Side-chain edits in a minibinder for an F-box protein

The target is an F-box domain-containing protein from the 50 kb inversion clade.

Target sequence: MELQDLPEGCIAKILSYTTPVDVCRLSLVSKAFRSAAESDTVWDCFLLSDFTSIIPISSTSKKDLYFTLSDHPTIIHQGRKSVQLDKRTGKKCCMLSARNLTIIWGDTVQHWEWTSLPESRFQEVAMLQAVCWFDISGSINTLTLSSNTHYATFLVFKMINASGFHYHPTVLSVGVLGGNSNTKYVCLDPNLKGNHRLQELQFPKVRSDGWLEIEMGEFFNSGQEEKQVQMKVMETTSHIWKCGFILEGIEIRPKHV

Starting binder sequence: MSEEELRRLFERFERVYFEEARAFKRDGDRGARFPFEELFTPEESETLKRAGDEGRRRYKASR

In silico complex, binder last:
């Protein structure tokens, strides 16, 4: 008996134990697999209940809902966070907005200005006016993320007429609160990439939406215990005045091996 | 350092830091440094660095 000779409900159950990518690939095997791959039963298994409550259920298929949640971020917590499904795996992605981060002097307009940019998913971004203590931190509760998942964190920002970032490396760190953390040294200003003094440092990459990103670090979420993961961005030693940095947030997404 | 001494230190730091930031923005002098070593003793500088975000937040809340 071939697998495609099984009832559609049996094929759907088999597909529900795979991944969204596998379901799409297997839909090409036969008409029976294609029909099962379109069923709401399969795609309900990839949709988490907390995501479905954010977007009202419509007359559209669960497959279409899955791709809506994977194609576009959904803003929650009054603009402090966005959530999205990783298209390949259905694992949770999120971004902590600048408003959800601790920014030293962030409430003082002389040092940081809160403004709107149309290219941001968030209503507000933080524009650096002047600091010599560059210090941004945030945390994420691992229960809000997918279990048994390896995550990477990314600082998401722009540099516009920036100054002060070439004298000393910026320190990025990621770690569990009360545990170990890992650090790295980077240059946040992409215009300095040709500088031979800075050749050994990691530089940001341009995202498809035009923002810059740089990987801060990684962590594994087993889902067994609630943990707080701390993320920090610091340059507080040179005392050089810095400007021209615009913070969108910190993105946390699955790292694919 | 007593709580009152710490409060006075942060108050002086904030005032000087604010004035230096205004000068930086006004003058546009790229590469300018905050003259930390000229304005504060090594002990004061270390205290300000160790206090971190939480110490400054407590000071702001008390004003």
């Amino acid at each position: 008996m071939e697998l495609q000779d099984l009832p559609e409900g049996c094929i759907a159950k088999i597909l529900s134990y795979t991944t969204p990518v596998d379901v799409c690939r297997l839909s090409l095997v036969s008409k029976a697999f294609r029909s099962a791959a379109e069923s709401d039963t399969v795609w309900d298994c990839f949709l988490l209940s907390d995501f479905t409550s954010i977007i009202p259920i419509s007359s559209t298929s669960k497959k279409d809902l899955y791709f809506t949640l994977s194609d576009h971020p959904t803003i929650i917590h009054q603009g402090r966070k966005s959530v999205q499904l990783d298209k390949r795996t259905g694992k949770k992605c999120c971004m902590l907005s600048a408003r959800n981060l601790t920014i030293i002097w962030g409430d003082t307009v002389q040092h940081w200005e809160w403004t709107s940019l149309p290219e941001s998913r968030f209503q507000e971004v933080a524009m650096l006016q002047a600091v010599c203590w560059f210090d941004i931190s945030g945390s994420i509760n691992t229960l809000t993320l997918s279990s048994n998942t390896h995550y990477a964190t990314f600082l998401v920002f722009k540099m516009i007429n920036a100054s002060g970032f070439h004298y000393h490396p910026t320190v990025l760190s990621v770690g569990v609160l009360g545990g170990n953390s890992n650090t790295k040294y980077v240059c946040l200003d992409p215009n300095l990439k040709g500088n031979h003094r800075l050749q050994e440092l990691q530089f940001p990459k341009v995202r498809s939406d035009g923002w810059l990103e740089i990987e801060m670090g990684e962590f594994f979420n087993s889902g067994q215990e609630e943990k707080q993961v701390q993320m920090k961005v610091m340059e507080t030693t040179s005392h050089i005045w810095k400007c021209g940095f615009i913070l969108e947030g910190i993105e946390i997404r699955p790292k694919h091996v | 350092m007593s709580e009152e001494e710490l409060r006075r230190l942060f108050e002086r730091f904030e005032r000087v830091y604010f004035e230096e930031a205004r000068a930086f923005k006004r003058d546009g002098d790229r590469g300018a440094r905050f003259p930390f070593e000229e304005l504060f003793t090594p002990e004061e500088s270390e205290t300000l660095k160790r206090a971190g975000d939480e110490g400054r937040r407590r000071y702001k809340a008390s004003r």

All structures and binding outcomes here are computed, not measured.

Q: Imagine a candidate with valine in place of Pro35, a binder loop residue with no steady target contact. How would its predicted affinity compare with that of the starting design, our first incumbent?

A: Far lower. The candidate cannot be placed reliably on the target. Contacts do not explain this, though proline's rigidity may hold the loop in shape.

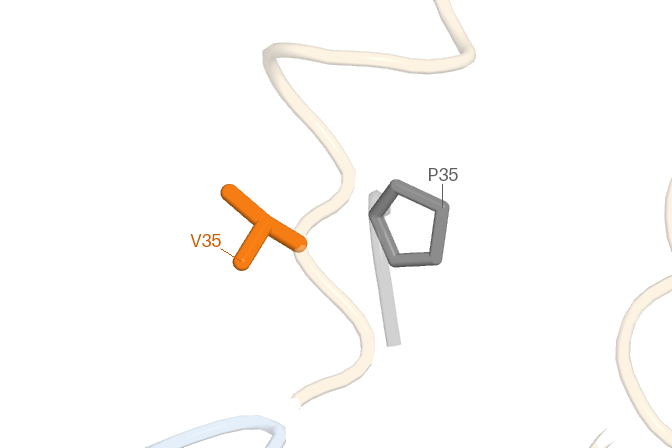
Valine (orange) in place of Pro35 (gray), with no target residue, blue in other close-ups, near enough to show. Throughout, dashed lines are the polar contacts of just the one model drawn; the discussion ignores those that don't recur across predictions.

Q: Binder Lys25, in helix 1, hydrogen-bonds to the backbone of target Gln110 and rests against Gln129 and Ala130. With leucine in its place, would predicted binding be weaker or stronger than the incumbent's?

A: Probably neither, so the incumbent stays. Leucine loses the bond but still meets Gln129 and Ala130. Contacts gained elsewhere may compensate.

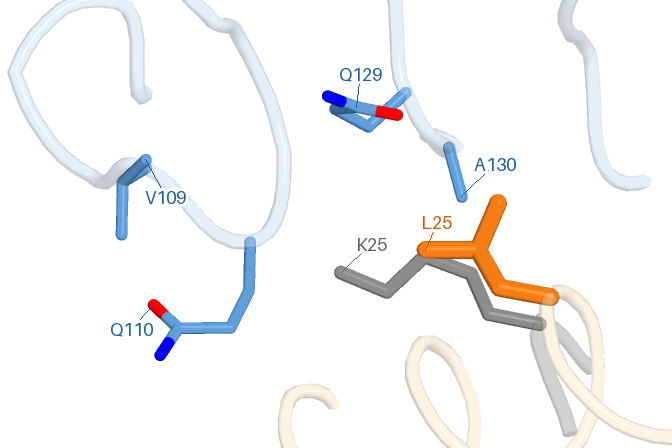
Leucine in place of Lys25, with target Gln110, Gln129 and Ala130.

Q: Binder Phe24, in helix 1, lies against target Ala130, Trp241 and Cys243. Does leucine in its place leave modelled binding better or worse?

A: Worse, and no dependable binding arrangement emerges. The broad aromatic ring probably fills this nonpolar patch more fully than leucine can.

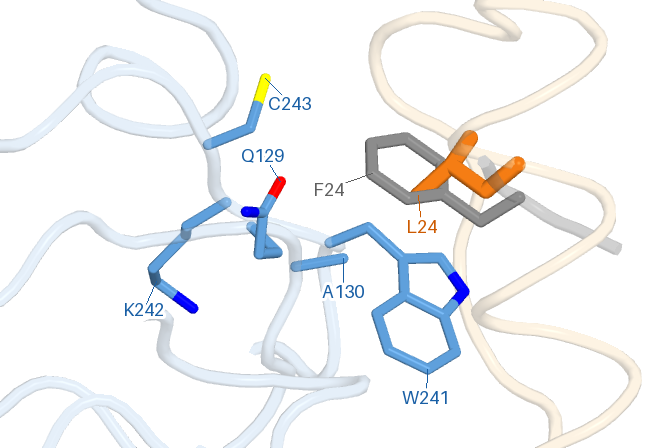
Leucine in place of Phe24, with target Ala130, Trp241 and Cys243.

Q: Suppose the binder has aspartate in place of Gly31, a loop residue that only grazes target Ser163, Tyr167 and Ile240. How would its affinity compare?

A: It is predicted to be higher, and this candidate becomes the incumbent. Asp31 hydrogen-bonds to target His166, a likely source of the gain, since glycine has no side chain to offer. Binder Arg33 also picks up contacts with target Tyr167 and His239.

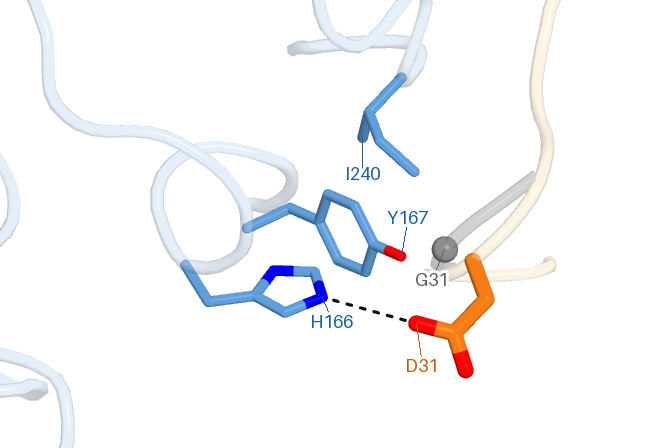
Aspartate in place of Gly31, with target His166, Tyr167 and Ile240.

Q: Binder Ala32, next along the loop, shares a backbone-to-backbone hydrogen bond with target Trp241. Would histidine in its place weaken or strengthen binding?

A: Weaken it, the prediction says. Histidine keeps the bond and adds packing against Trp241, while binder Arg33 loses touch with target Tyr167. The larger side chain may disturb how the loop sits.

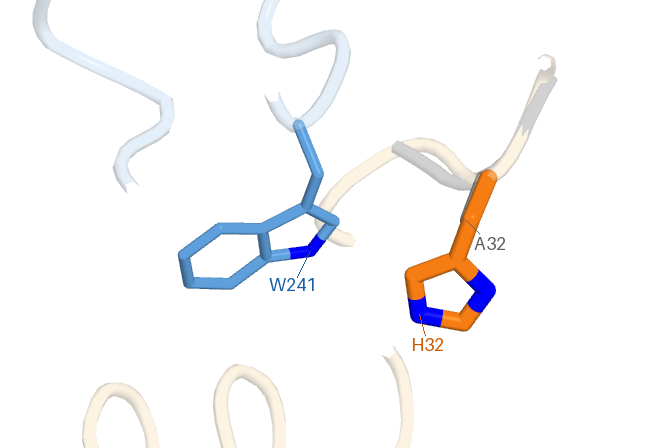
Histidine in place of Ala32, with target Trp241.

Q: Binder Phe18, in helix 1, leans on target Gln110. Is binding expected to be better or worse with alanine in its place?

A: Better, and the edit joins Asp31 in the incumbent. Ala18 only brushes target Gln110 and His111, and binder Lys25 loses its bond to Gln110. These losses do not explain the gain; perhaps a bulky ring is awkward beside this polar stretch.

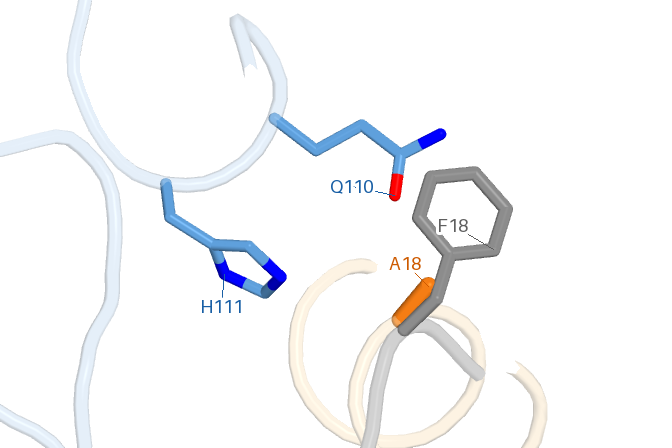
Alanine in place of Phe18, with target Gln110 and His111.

Q: Picture the incumbent with glycine in place of Ala21, a helix 1 residue touching target Trp241. How would its computed affinity compare?

A: It is lower. Glycine hardly reaches target Ala130 and Trp241. Removing the methyl group probably costs packing and may loosen the helix.

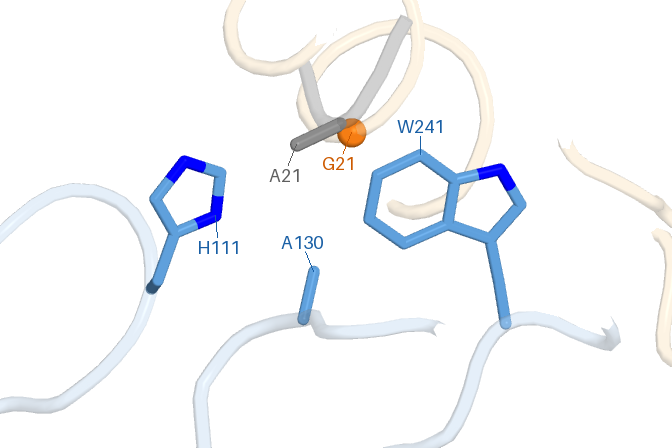
Glycine in place of Ala21, with target His111, Ala130 and Trp241.

Q: In the present incumbent, Lys25 hydrogen-bonds to target Gln129 and touches Ala130. Would leucine in place of Lys25 give weaker or stronger binding in this setting?

A: The two are predicted to be roughly equal, and lysine stays. Leucine keeps only the Ala130 contact, which suggests the hydrogen bond adds little.

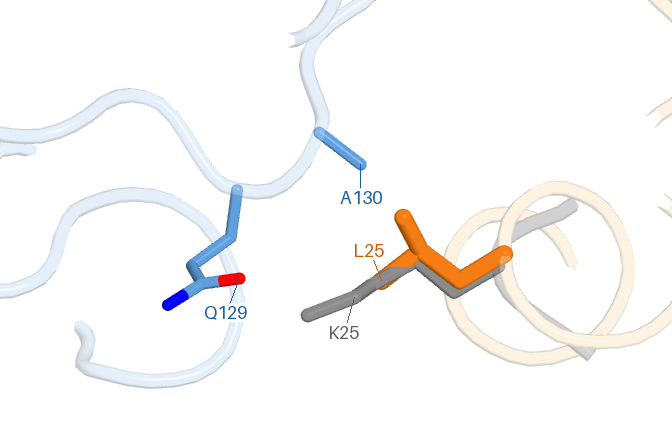
Leucine in place of Lys25, with target Gln129 and Ala130.

Q: Arg33, in the binder's loop, hydrogen-bonds to the backbone of target Ser238 and lies along His239 and Ile240. Does glutamate in its place make predicted binding better or worse?

A: Neither, so the incumbent stands. Glutamate drops the bond but keeps both packing partners. Those contacts apparently do not depend on the sign of the charge.

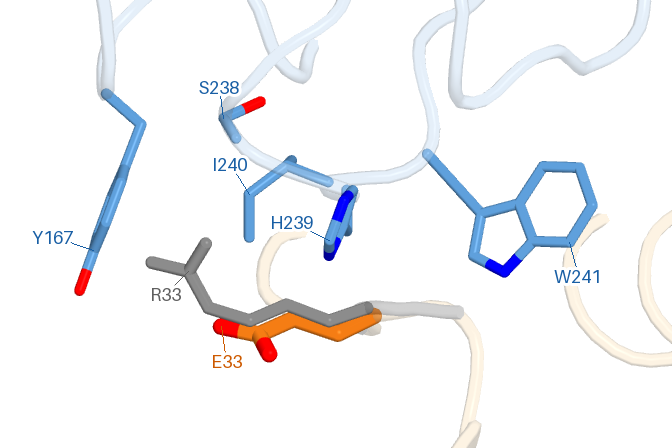
Glutamate in place of Arg33, with target Ser238, His239 and Ile240.

Q: Binder Tyr17, in helix 1, sits among target Trp105, His111, Cys132 and Trp241, and hydrogen-bonds to the backbone of Cys132 and Trp133. Imagine phenylalanine in its place. How would affinity compare?

A: It is predicted to be far lower. The ring keeps its packing partners, but the backbone bonds vanish. Only the hydroxyl differs, so its bonds very likely anchor this part of the interface.

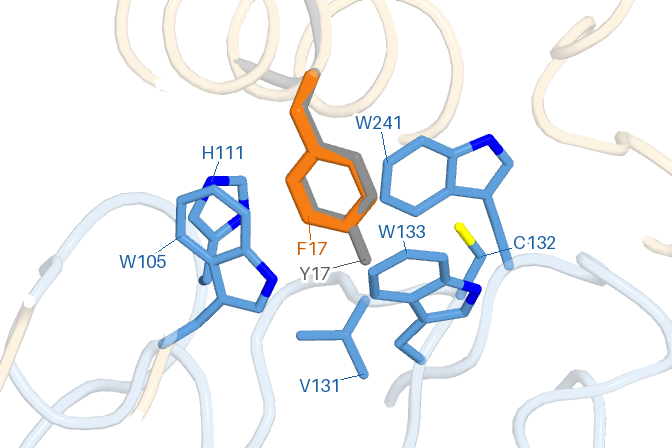
Phenylalanine in place of Tyr17, with target Trp105, His111, Cys132, Trp133 and Trp241.

Q: Phe34, in the binder's loop, presses against target Cys132 and Trp241 and shares a backbone hydrogen bond with His239. Would valine in its place bind more weakly or more strongly?

A: Far more weakly, by prediction, and the candidate's position on the target is uncertain. Valine is probably too short to fill the ring's space and seat the loop.

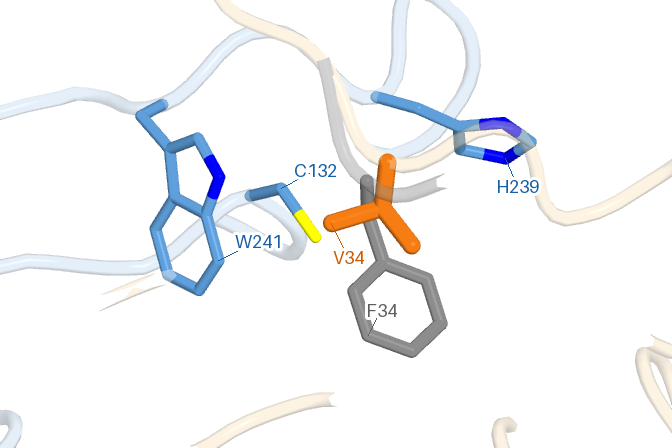
Valine in place of Phe34, with target Cys132, His239 and Trp241.

Q: Return to binder Ala21 and its contact with target Trp241. Does leucine in place of Ala21 leave modelled binding better or worse?

A: Worse. Leucine still meets Trp241, but the binder shifts. Its Glu14 and Tyr17 lose contact with target Trp105, and Tyr17 loses its bond to target Trp133. Taken with the glycine result, this suggests a space sized for a methyl group.

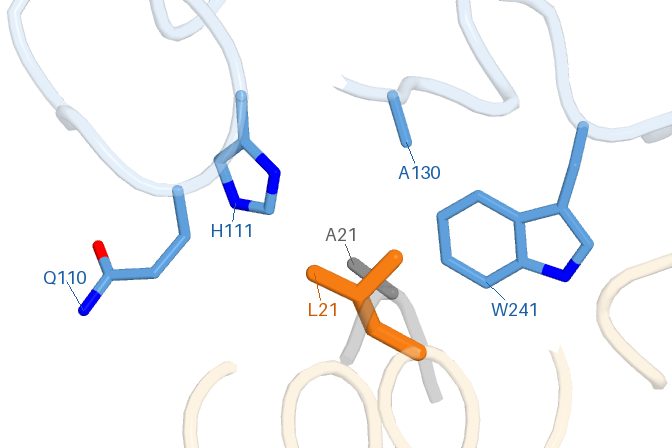
Leucine in place of Ala21, with target His111, Ala130 and Trp241.

Q: Consider a binder with proline in place of Asp53, a helix 3 residue near target Asp135, which is also negatively charged. How would its predicted affinity compare?

A: It is far higher, and this candidate becomes the incumbent. Pro53 nestles against target Ile104, Trp133, Asp135 and Thr236, while binder Glu14 gains a hydrogen bond to target Trp105. Relief of charge repulsion and new packing probably both help, though this edit cannot separate them.

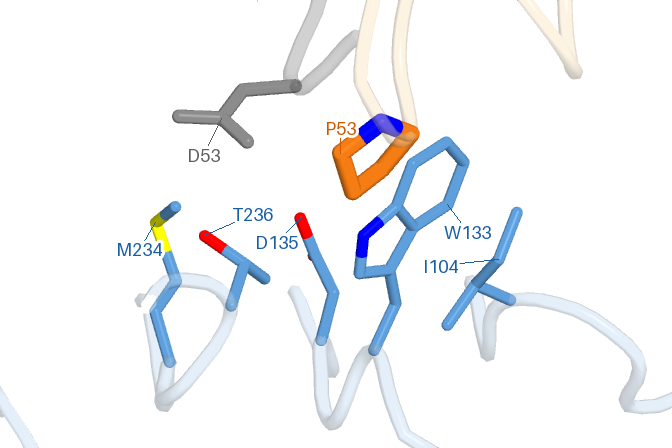
Proline in place of Asp53, with target Ile104, Trp133, Asp135 and Thr236.

Q: Binder Lys25 now bonds to the backbone of target Gln110 again, and touches Gln129 and Ala130. Would arginine in its place weaken or strengthen computed binding?

A: Probably neither, so lysine remains. Arginine keeps the packing and hydrogen-bonds to Gln129 instead, apparently an even trade.

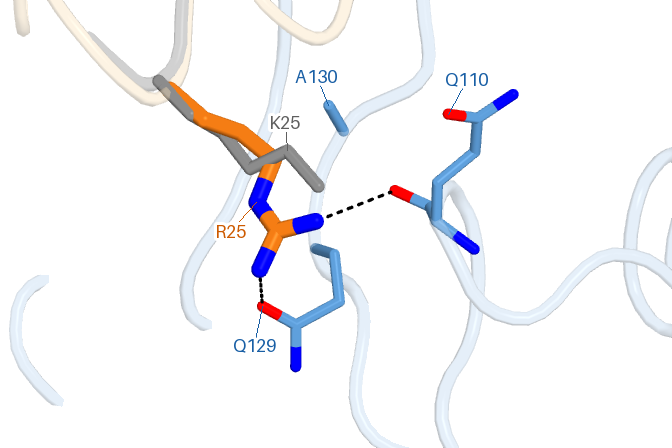
Arginine in place of Lys25, with target Gln110, Gln129 and Ala130.

Q: Binder Arg56, in helix 3, lies against target Ile104 and Trp105 and forms a salt bridge with Asp107. Is binding better or worse with phenylalanine in its place?

A: Predicted binding is about equal, and the incumbent stays. The ring touches target Ile104, Trp105 and Trp133, while binder Lys60 takes over the salt bridge, which may offset the loss of arginine.

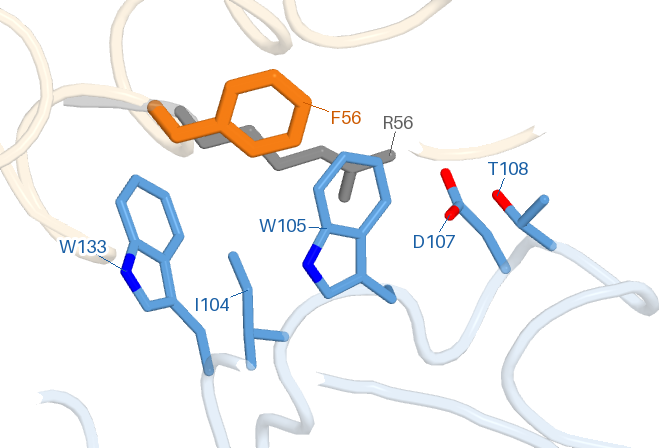
Phenylalanine in place of Arg56, with target Ile104, Trp105, Asp107 and Trp133.

Q: Imagine the incumbent with leucine in place of Lys49, a helix 2 residue resting on target His239. How would its expected affinity compare?

A: It is roughly unchanged, and the edit is not kept. Leucine also meets His239, so the contact seems to need no charge.

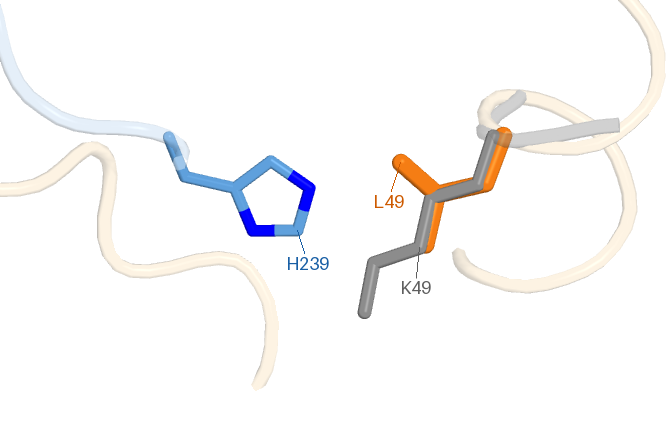
Leucine in place of Lys49, with target His239.

Q: Binder Glu14, in helix 1, both touches and hydrogen-bonds to target Trp105. Would tyrosine in its place give weaker or stronger binding?

A: Weaker, as modelled. Tyrosine touches Trp105 without the bond, and binder Tyr17 loses its bond to the backbone of target Trp133. The added ring may unsettle that neighboring anchor.

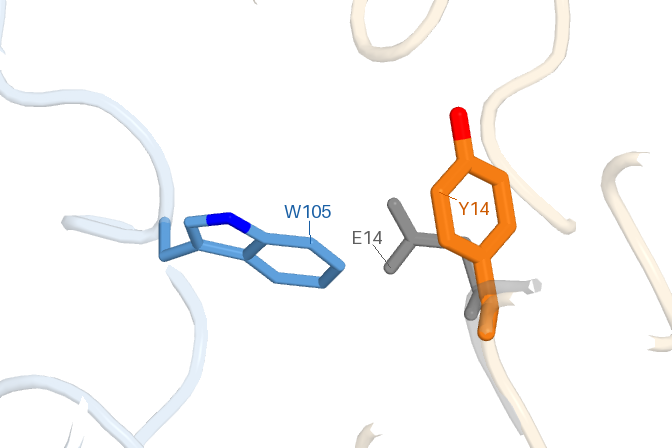
Tyrosine in place of Glu14, with target Trp105.

The best design overall carries alanine in place of Phe18, aspartate in place of Gly31 and proline in place of Asp53. It is predicted to bind far better than the starting design, with a confidently modelled interface.

Final binder sequence: MSEEELRRLFERFERVYAEEARAFKRDGDRDARFPFEELFTPEESETLKRAGPEGRRRYKASR

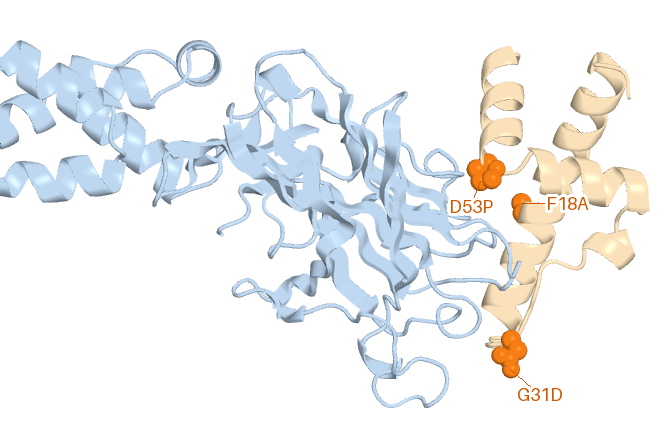
The final complex, with the target pale blue, the binder pale orange and its Ala18, Asp31 and Pro53 side chains as orange spheres.

The predictions favor a binder built around aromatic anchors. Tyr17 needs its hydroxyl to reach the backbone of target Cys132 and Trp133, while binder Phe24 and Phe34 supply rings against target Trp241. Smaller aliphatic replacements for those rings fare worse. Alanine is preferred to glycine or leucine at binder position 21, to phenylalanine at 18 and to histidine at 32.

Around that core, the predictions favor keeping Pro35 in the binder's loop, with Asp31 to bond to target His166 and Glu14 to bond to target Trp105. Binder position 53 does better with compact, uncharged proline, and a negative charge there, beside target Asp135, is best avoided. Binder positions 25, 33, 49 and 56 tolerate the replacements tried, including changes of charge, and appear to offer the most freedom.